# Nanobody designs against an Actinomycetes anti-sigma factor

Target, an anti-sigma factor from Actinomycetes (possibly one domain of it): MAWTRQDQPQQAGTTEPRPDVELRLPAESVYAAVVRTTAAGLAARLDFTIDDIEDLRIAMSEATALVIPTADPGSDVFCRFTFGPGAGLLTVEIEAETTDEPTLDPNGFAWQVLDTLAQDASARSGDGRFAIRFTVRSQLAPQMSGPDR

Starting nanobody, numbered sequentially along the chain: EVQLVESGGGLVQPGGSLRLSCAASGFTISKYSMSWVRQAPGKGLEWIGRINGGGRLYYNPSLKSLVTISRDNSKNTLYLQMNSLRAEDTATYYCARLKWNVFGKPANPFADFDYWGQGTTVTVSS

Here is the predicted structure of the unmutated complex.
């Protein structure tokens, strides 16, 4: 259960873990295929089924479609992959450098597809950056009883 | 200088209601996501909910029926309305700013807090 933790109130937010794989690409839609292909290859390492990999490809397509167009001209996009916790989980983060704060439409097609295919889809913006993060789970993985603390 | 000051705590009887305020200075509250968090005596931190810069609300499912988060941008102030209070709601209540404006349901609701208030204490007792 992620809603509680044993911390002092003055403790700032935790340092994010280092990703297991990180790509840096020009912020152009032509490079979305590189990101999708990489995600599929990593998912194969995690024993994702063919259907899981297809769902992941769709999620990657929608997430890149939401992020890449927000990027400043000539800037980079970073795509980060984290395995776990536990078997059969892949967390993806796609981040662009953005001068303007983008607005997400919660009723937009891309967001609704992503939110359907992933368990913890979220977006964050500020400090000249915009990122989408989501987690996909292999249907062959054992069902966890909530997050590991 | 960023500051968050909670107020409105105090003693309240079971079944009562209370509205907490969090006055923000040094930044525009509608540009950030803001959270309410509480800590009962001798317990860990419990996340209550979040309002993002656009006004979208997210709640801890176990508290959703008991609390309402709101914001007054003209006063740069965040509010927590609590109803039907019980002894287990006795806690110190904090507002916190997230480093980012957040949309959706991140796996860790405590991620990215960069500033916290000093807290205001609510005691629910006969």
């Amino acid at each position: 259960m992620a809603w509680t933790r044993q911390d002092q109130p003055q403790q700032a937010g935790t340092t994010e873990p280092r990703p297991d794989v990180e790509l840096r690409l020009p912020a152009e839609s032509v490079y979305a295929a590189v990101v999708r292909t990489t995600a599929a290859g990593l998912a194969a390492r995690l024993d994702f089924t063919i259907d899981d990999i297809e769902d992941l490809r769709i999620a990657m397509s929608e997430a890149t479609a939401l992020v890449i167009p927000t990027a400043d001209p000539g800037s980079d996009v970073f795509c980060r992959f984290t395995f776990g916790p536990g078997a059969g989980l892949l967390t993806v983060e796609i981040e662009a450098e953005t001068t303007d704060e983008p607005t997400l439409d919660p009723n937009g097609f891309a967001w609704q597809v992503l939110d359907t295919l992933a368990q913890d889809a979220s977006a964050r913006s500020g400090d000249g950056r915009f990122a989408i993060r989501f987690t996909v789970r292999s249907q062959l993985a054992p069902q966890m009883s909530g997050p590991d603390r | 200088e960023v500051q968050l000051v909670e107020s409105g705590g105090g003693l309240v009887q079971p079944g009562g209601s209370l509205r907490l305020s969090c006055a923000a200075s040094g930044f525009t509250i509608s540009k950030y996501s803001m959270s309410w968090v509480r800590q009962a005596p001798g317990k860990g931190l419990e996340w209550i909910g979040r309002i993002n810069g656009g006004g979208r609300l997210y709640y801890n499912p176990s508290l959703k029926s008991l609390v309402t988060i709101s914001r007054d941008n003209s006063k740069n102030t965040l509010y927590l309305q609590m109803n039907s209070l019980r002894a287990e709601d006795t806690a110190t209540y904090y507002c916190a700013r997230l480093k980012w404006n957040v949309f959706g349901k991140p796996a860790n609701p405590f991620a990215d807090f960069d500033y916290w208030g000093q807290g205001t204490t609510v005691t629910v007792s006969s």

All structures and binding effects described here were computed, and none was measured.

## CDR3 and the target strand

Design 1 swapped binder Lys105 to Arg, Ala111 to Glu and Phe113 to Leu. Predicted affinity rose, and this became the parent. Where alanine had made no steady contact, Glu111 formed salt bridges with target Arg124 and Arg133, although it also approached the like-charged target Glu16. Arg105 kept the backbone hydrogen bond to target Ala121, Leu113 gave up a marginal contact, and binder Asp112 no longer sat near Glu16. Charge pairing was a plausible source of the gain, but no swap was tested alone.

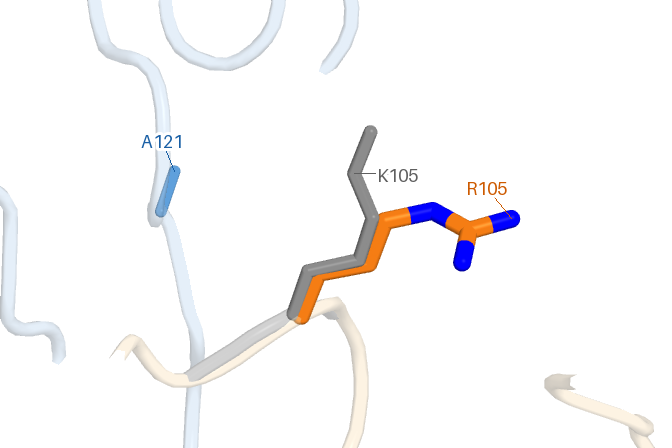
Lys105 to Arg beside target Ala121, with the old side chain gray, the new one orange and the target blue. Dashes in these pictures mark polar contacts in a single prediction; the text goes by what most predictions agree on, which may be fewer bonds.

Design 2 combined Val102 to Ala, Ala107 to Thr and Asp114 to Asn. The modelled interface deteriorated sharply, and the binder could not be placed reliably. In the parent, Ala107 rested against target Asp120, Val102 grazed the target strand and Asp114 had no steady partner. A branched threonine may have fitted poorly where a methyl group had sat.

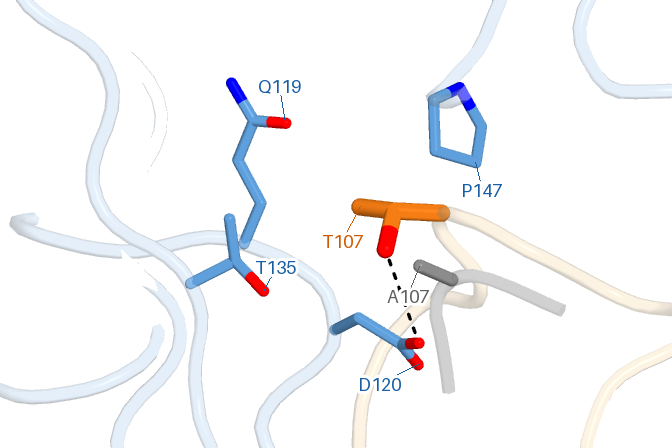
Ala107 to Thr, with target Gln119, Asp120, Thr135 and Pro147.

Trp100 to Tyr, Ala107 to Pro and Tyr115 to Leu, in design 3, were expected to hurt badly. No dependable binding geometry emerged. Binder Trp100 had covered target Arg124 through Asp127 as well as Arg129, a stretch that tyrosine's smaller ring might not span. Proline may also have constrained the loop beside target Asp120, whereas Tyr115 had no steady contact to lose.

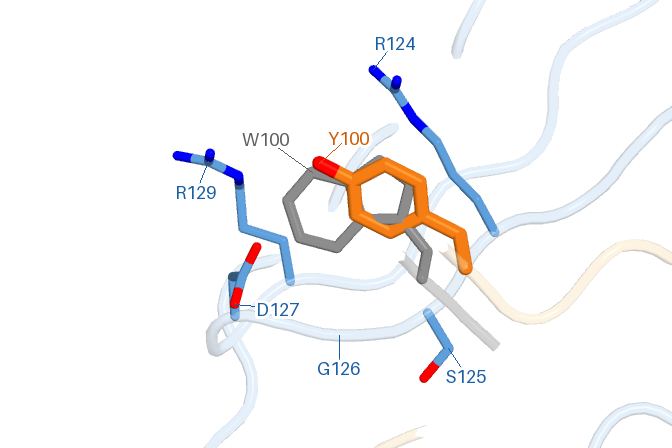
Trp100 to Tyr, with target Arg124 through Asp127 and Arg129.

Design 4 carried Ile29 to Phe, Asn101 to Asp, Phe103 to Val and Phe110 to Leu. Predicted affinity was about unchanged, so design 1 remained the parent. Asp101 and Val103 preserved backbone hydrogen bonds to target Ser125 and Ala123, respectively, and valine still reached the hydrophobic patch of target Leu104, Pro106 and Trp111. Leu110 lost phenylalanine's packing against target Trp3, Thr4 and Arg5, the binder shifted, and its Glu111 separated from target Arg124. Position 29, in CDR1, stayed outside the interface.

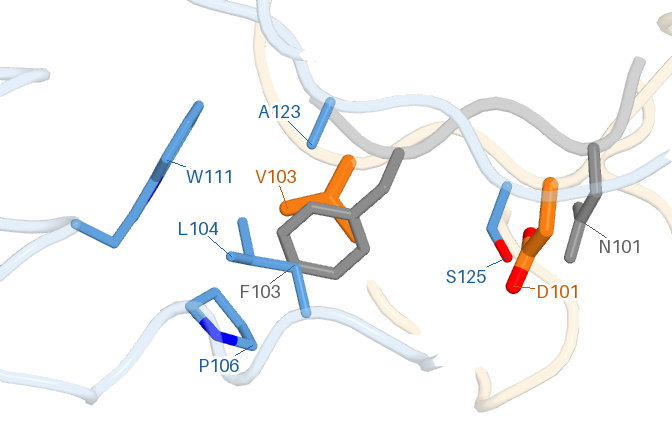
Phe103 to Val and Asn101 to Asp, with target Leu104, Pro106, Trp111, Ala123 and Ser125.

With Trp100 to Leu, Val102 to Tyr and Gly104 to Tyr in design 5, predicted affinity fell steeply. The model found no convincing complex. Leucine removed the broad ring that had lain along target Arg124 to Asp127. Binder Gly104 had skimmed target Trp111, Ala121 and Ser122, so a tyrosine there may have crowded the neighbouring backbone bonds.

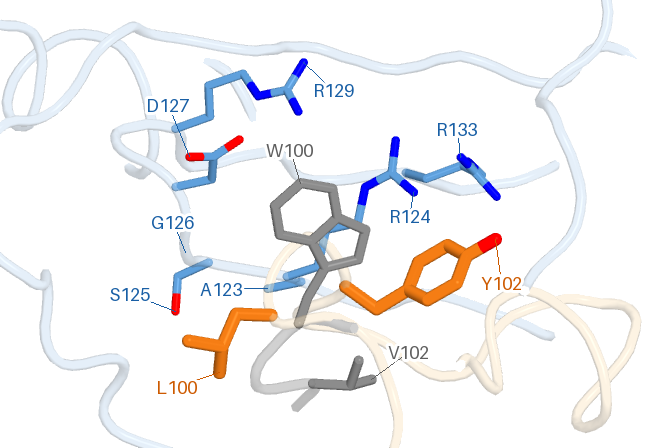
Trp100 to Leu and Val102 to Tyr laid onto the parent's pose, with target Ala123 through Asp127, Arg129 and Arg133.

Design 6 swapped Leu57 to Thr, Val102 to Ile, Arg105 to Lys and Phe110 to Leu, and the modelled interface deteriorated. Lys105 retained the backbone bond to target Ala121, Ile102 only brushed the strand, and position 57 remained unengaged. Leu110 again lost hold of the target's N-terminal segment, while the binder moved and the bridge from its Glu111 to target Arg124 broke. Design 4 had tolerated those same losses, so they did not fully explain the decline.

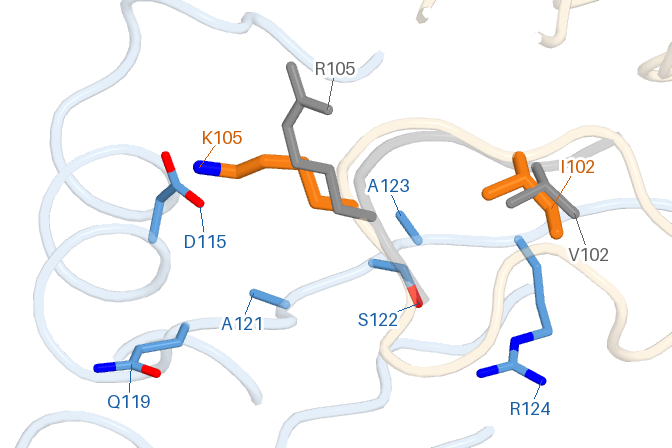
Arg105 to Lys and Val102 to Ile, with target Asp115, Gln119 and Ala121 through Arg124.

Design 7 brought together Val102 to Trp, Gly104 to Tyr, Pro106 to Leu and Asp114 to Arg. The set was expected to hurt greatly, and it left the binder's position uncertain. Binder Pro106 had packed against target Ser122, while Val102 and Gly104 had touched the strand only lightly. Light contact need not mean spare room, and the large rings may have obstructed a loop that had also lost proline's rigidity.

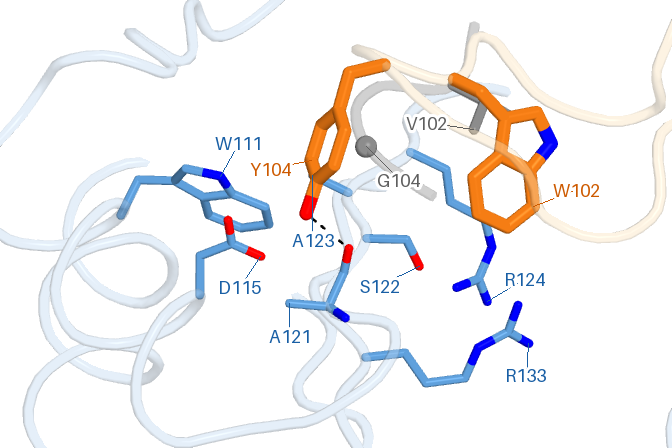
Gly104 to Tyr and Val102 to Trp, with target Trp111, Asp115, Ala121 through Arg124 and Arg133.

In design 8, Pro106 to Ser, Ala107 to Lys, Asn108 to Gln and Leu113 to Trp brought a large fall in predicted affinity. No trustworthy arrangement was obtained. The parent's Pro106 and Ala107 had sat against target Ser122 and Asp120, and the other two positions had made little or no contact. Lysine might seem a natural partner for Asp120, but compact shape may have mattered more than charge here.

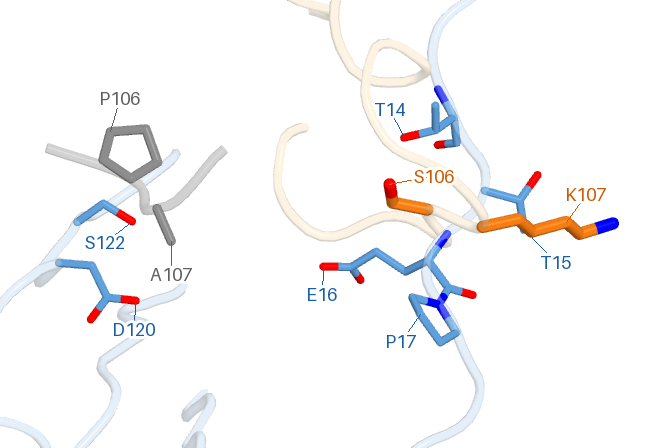
Pro106 to Ser and Ala107 to Lys laid onto the parent's pose, with target Thr14 through Pro17, Asp120 and Ser122.

## CDR2, the hydrophobic patch and the adjoining strand

Design 9 swapped Arg56 to Tyr, Asn101 to Asp, Val102 to Ile and Phe103 to Val. The modelled interface improved, and all four swaps passed into the new parent. Tyr56, in CDR2, packed against target Pro106 as arginine had, while Ile102 turned a glancing contact into packing against target Arg124. Asp101 and Val103 kept their backbone bonds, and Val103 stayed on the hydrophobic patch.

Those last two swaps had appeared in design 4 without a net gain, which suggested a role for Tyr56 or Ile102. Aromatic rings often stack well on proline, and isoleucine reaches further than valine. Neither was isolated, however, and Ile102 had barely engaged the target in design 6.

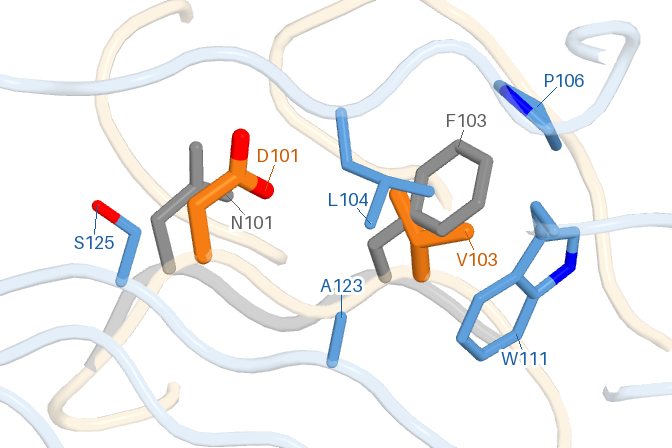
Phe103 to Val and Asn101 to Asp, with target Leu104, Pro106, Trp111, Ala123 and Ser125.

Asp101 to Met, Arg105 to Tyr and Ala107 to Arg made up design 10. Predicted affinity fell far below the parent's, with no credible placement on the target. The replaced residues had bonded to the backbone of target Ser125 and Ala121 and packed against Asp120. Although backbone bonds do not directly use side chains, added bulk, especially at 107, may have disturbed their alignment.

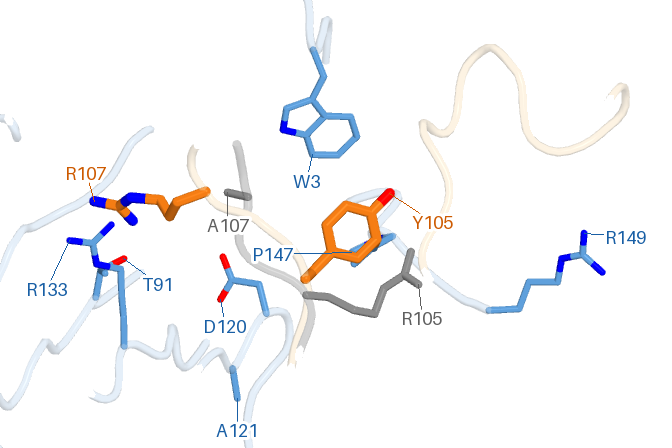
Arg105 to Tyr and Ala107 to Arg, with target residues including Trp3, Asp120, Ala121 and Arg133.

Design 11 contained Gly53 to Ser, Tyr56 to Arg, Ile102 to Val and Arg105 to Pro. Its modelled interface deteriorated severely. Arg56 and Val102 still packed against their partners and Ser53 made no steady contact, but the bond to target Ala121 disappeared, plausibly because proline has no backbone amide hydrogen to donate. As the binder shifted, its Pro106 left target Ser122 for Trp3, and its Trp100 lost target Gly126 and Asp127.

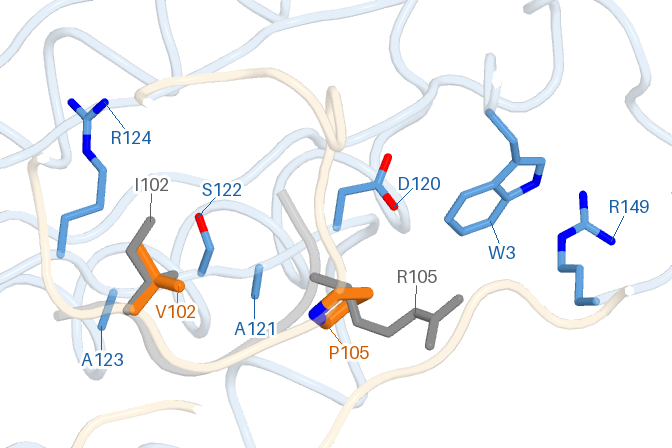
Arg105 to Pro and Ile102 to Val, with target Trp3, Asp120 through Arg124 and Arg149.

Design 12, with Tyr56 to Arg, Lys99 to Val and Arg105 to Pro, showed a steep fall in predicted affinity. The complex was too uncertain to assign contacts. Binder Lys99 had only grazed target Asp127, so the likelier liability was proline at the position that bonded to target Ala121, perhaps compounded by losing the tyrosine ring.

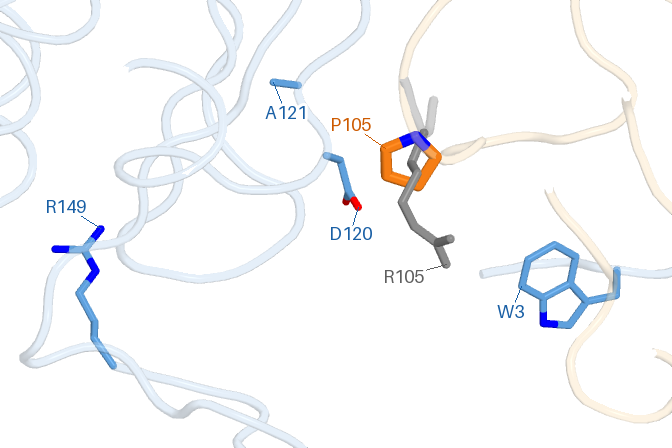
Arg105 to Pro, with target Trp3, Asp120, Ala121 and Arg149.

The swaps in design 13, Val103 to Ile, Pro106 to Ser and Glu111 to Trp, were expected to hurt. Ile103 extended its packing to target Asp105 and Ala123, but Ser106 kept only a faint contact with target Ser122. The new tryptophan lay against target Thr14 and Pro17, replacing the salt bridges to Arg124 and Arg133. The binder also moved, bringing its Asp112 near target Glu16 and taking its Trp100 off target Asp127. These costs apparently outweighed the extra packing.

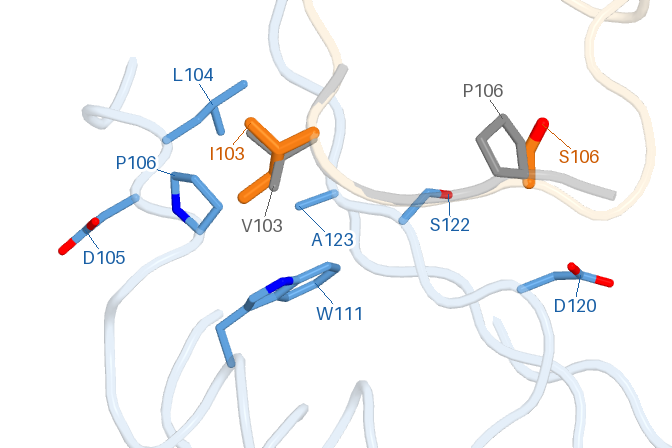
Val103 to Ile and Pro106 to Ser, with target Leu104 through Pro106, Trp111, Asp120, Ser122 and Ala123.

## The CDR3 flank and the target's N-terminal segment

Design 14 swapped Tyr56 to Ser, Arg105 to Leu and Phe110 to Leu. Predicted affinity fell sharply. The short serine scarcely reached target Pro106, Leu105 lacked the backbone bond to target Ala121, and Leu110 lost target Trp3. The repositioned binder also lost the bridge from its Glu111 to target Arg124. Since leucine can form backbone bonds, the missing one probably reflected a change in how the loop sat.

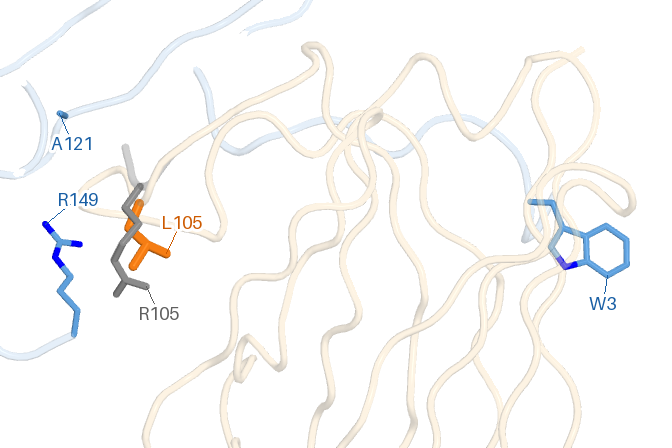
Arg105 to Leu, with target Trp3, Ala121 and Arg149.

Lys31 to Ser, Gly53 to Ser and Phe110 to Leu, in design 15, were expected to help, and this design became the parent. Position 31 made no steady contact before or after, Ser53 newly brushed target Thr103, and Leu110 released target Trp3. The binder shifted, so that its Leu45 left target Pro9 and its Ile102 and Glu111 lost their packing and salt bridge with target Arg124. These changes, mostly losses, did not explain the gain.

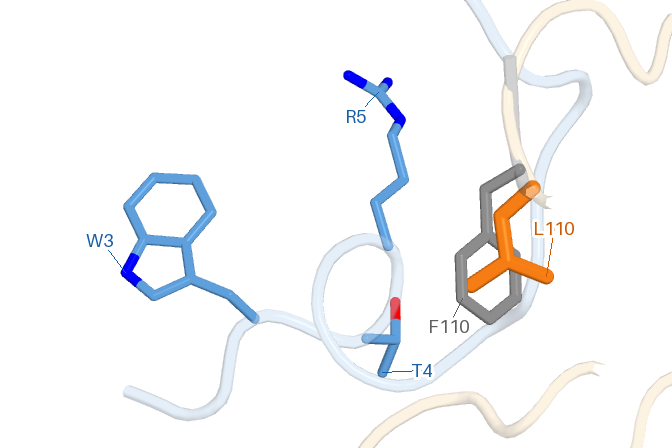
Phe110 to Leu, with target Trp3, Thr4 and Arg5.

Design 16 introduced Gly104 to Glu, Arg105 to Lys and Glu111 to Asp. The modelled interface deteriorated greatly, leaving no reliable binding mode. Lysine had supported the bond to target Ala121 before, and binder Glu111 by now only grazed target Arg133. Suspicion therefore fell mainly on Glu104, which added bulk and charge where glycine had lain beside target Trp111.

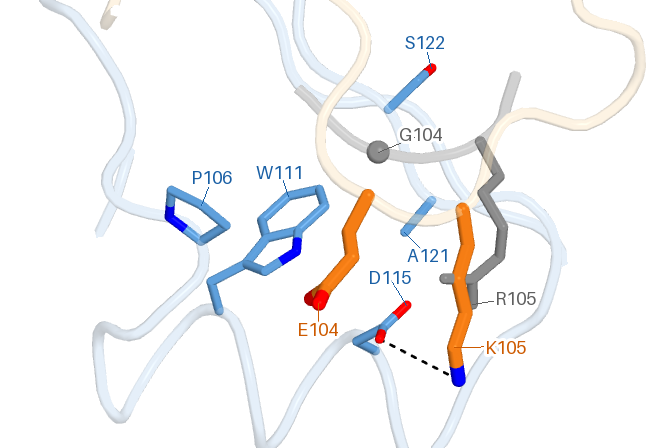
Arg105 to Lys and Gly104 to Glu, with target Pro106, Trp111, Asp115, Ala121 and Ser122.

With Asp101 to Asn, Arg105 to Lys, Pro106 to Ser and Glu111 to Gln in design 17, predicted affinity fell by a wide margin. Asn101 and Lys105 kept their backbone bonds despite a shift of the binder, and Gln111 exchanged a light touch on target Arg133 for a hydrogen bond to Glu16. Ser106 lost proline's packing against target Ser122. That loss may have mattered, since every design with Ser106 fared worse than its parent.

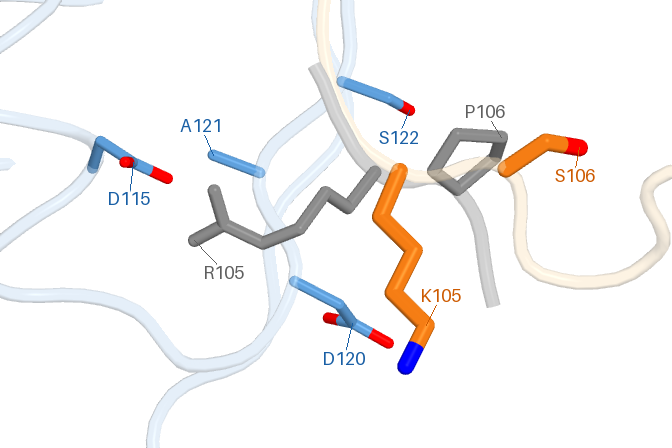
Arg105 to Lys and Pro106 to Ser, with target Asp115, Asp120, Ala121 and Ser122.

## The whole interface

Design 15 was the best overall, with predicted affinity far above the start and a confidently modelled interface. It accumulated the swaps of designs 1, 9 and 15.

Final sequence: EVQLVESGGGLVQPGGSLRLSCAASGFTISSYSMSWVRQAPGKGLEWIGRINSGGYLYYNPSLKSLVTISRDNSKNTLYLQMNSLRAEDTATYYCARLKWDIVGRPANPLEDLDYWGQGTTVTVSS

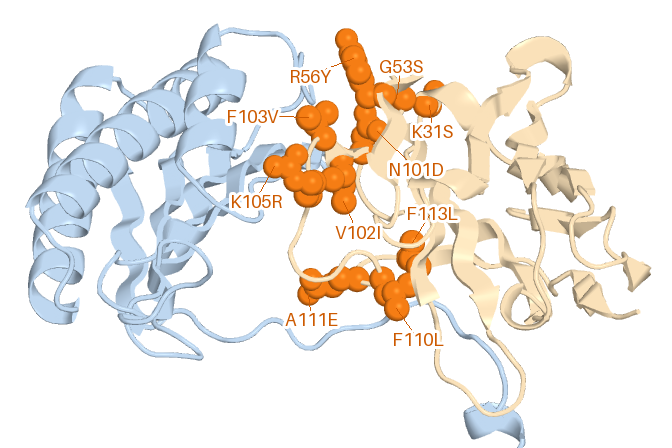
The whole final complex, with the target pale blue, the binder pale orange and side chains that differ from the start as orange spheres.

The predictions favored a CDR3 lying along the target strand, with binder positions 101, 103 and 105 forming backbone bonds to target Ser125, Ala123 and Ala121. Asp or Asn served at 101, and a hydrophobic residue at 103, where valine sufficed, met target Leu104, Pro106 and Trp111. Arg and Lys could both preserve the bond at 105, with Arg present in every improved design.

Around that core, the models favored a broad Trp100 over target Arg124 to Asp127, Tyr56 against target Pro106, a medium aliphatic residue at 102, and compact Gly104, Pro106 and Ala107. An acidic partner for target Arg124 also recurred, first binder Glu111 and finally Asp112. Packing against the target's N-terminus appeared dispensable, and like charges persisted between binder Lys99 and target Arg129 and between binder Asp112 and target Glu16.

Because swaps always came in groups, individual preferences remained inferences. Taken together, the predictions argued against shrinking Trp100, placing large aromatics at 102, putting Pro, Leu or Tyr at 105, and replacing the binder's Gly104, Pro106 or Ala107.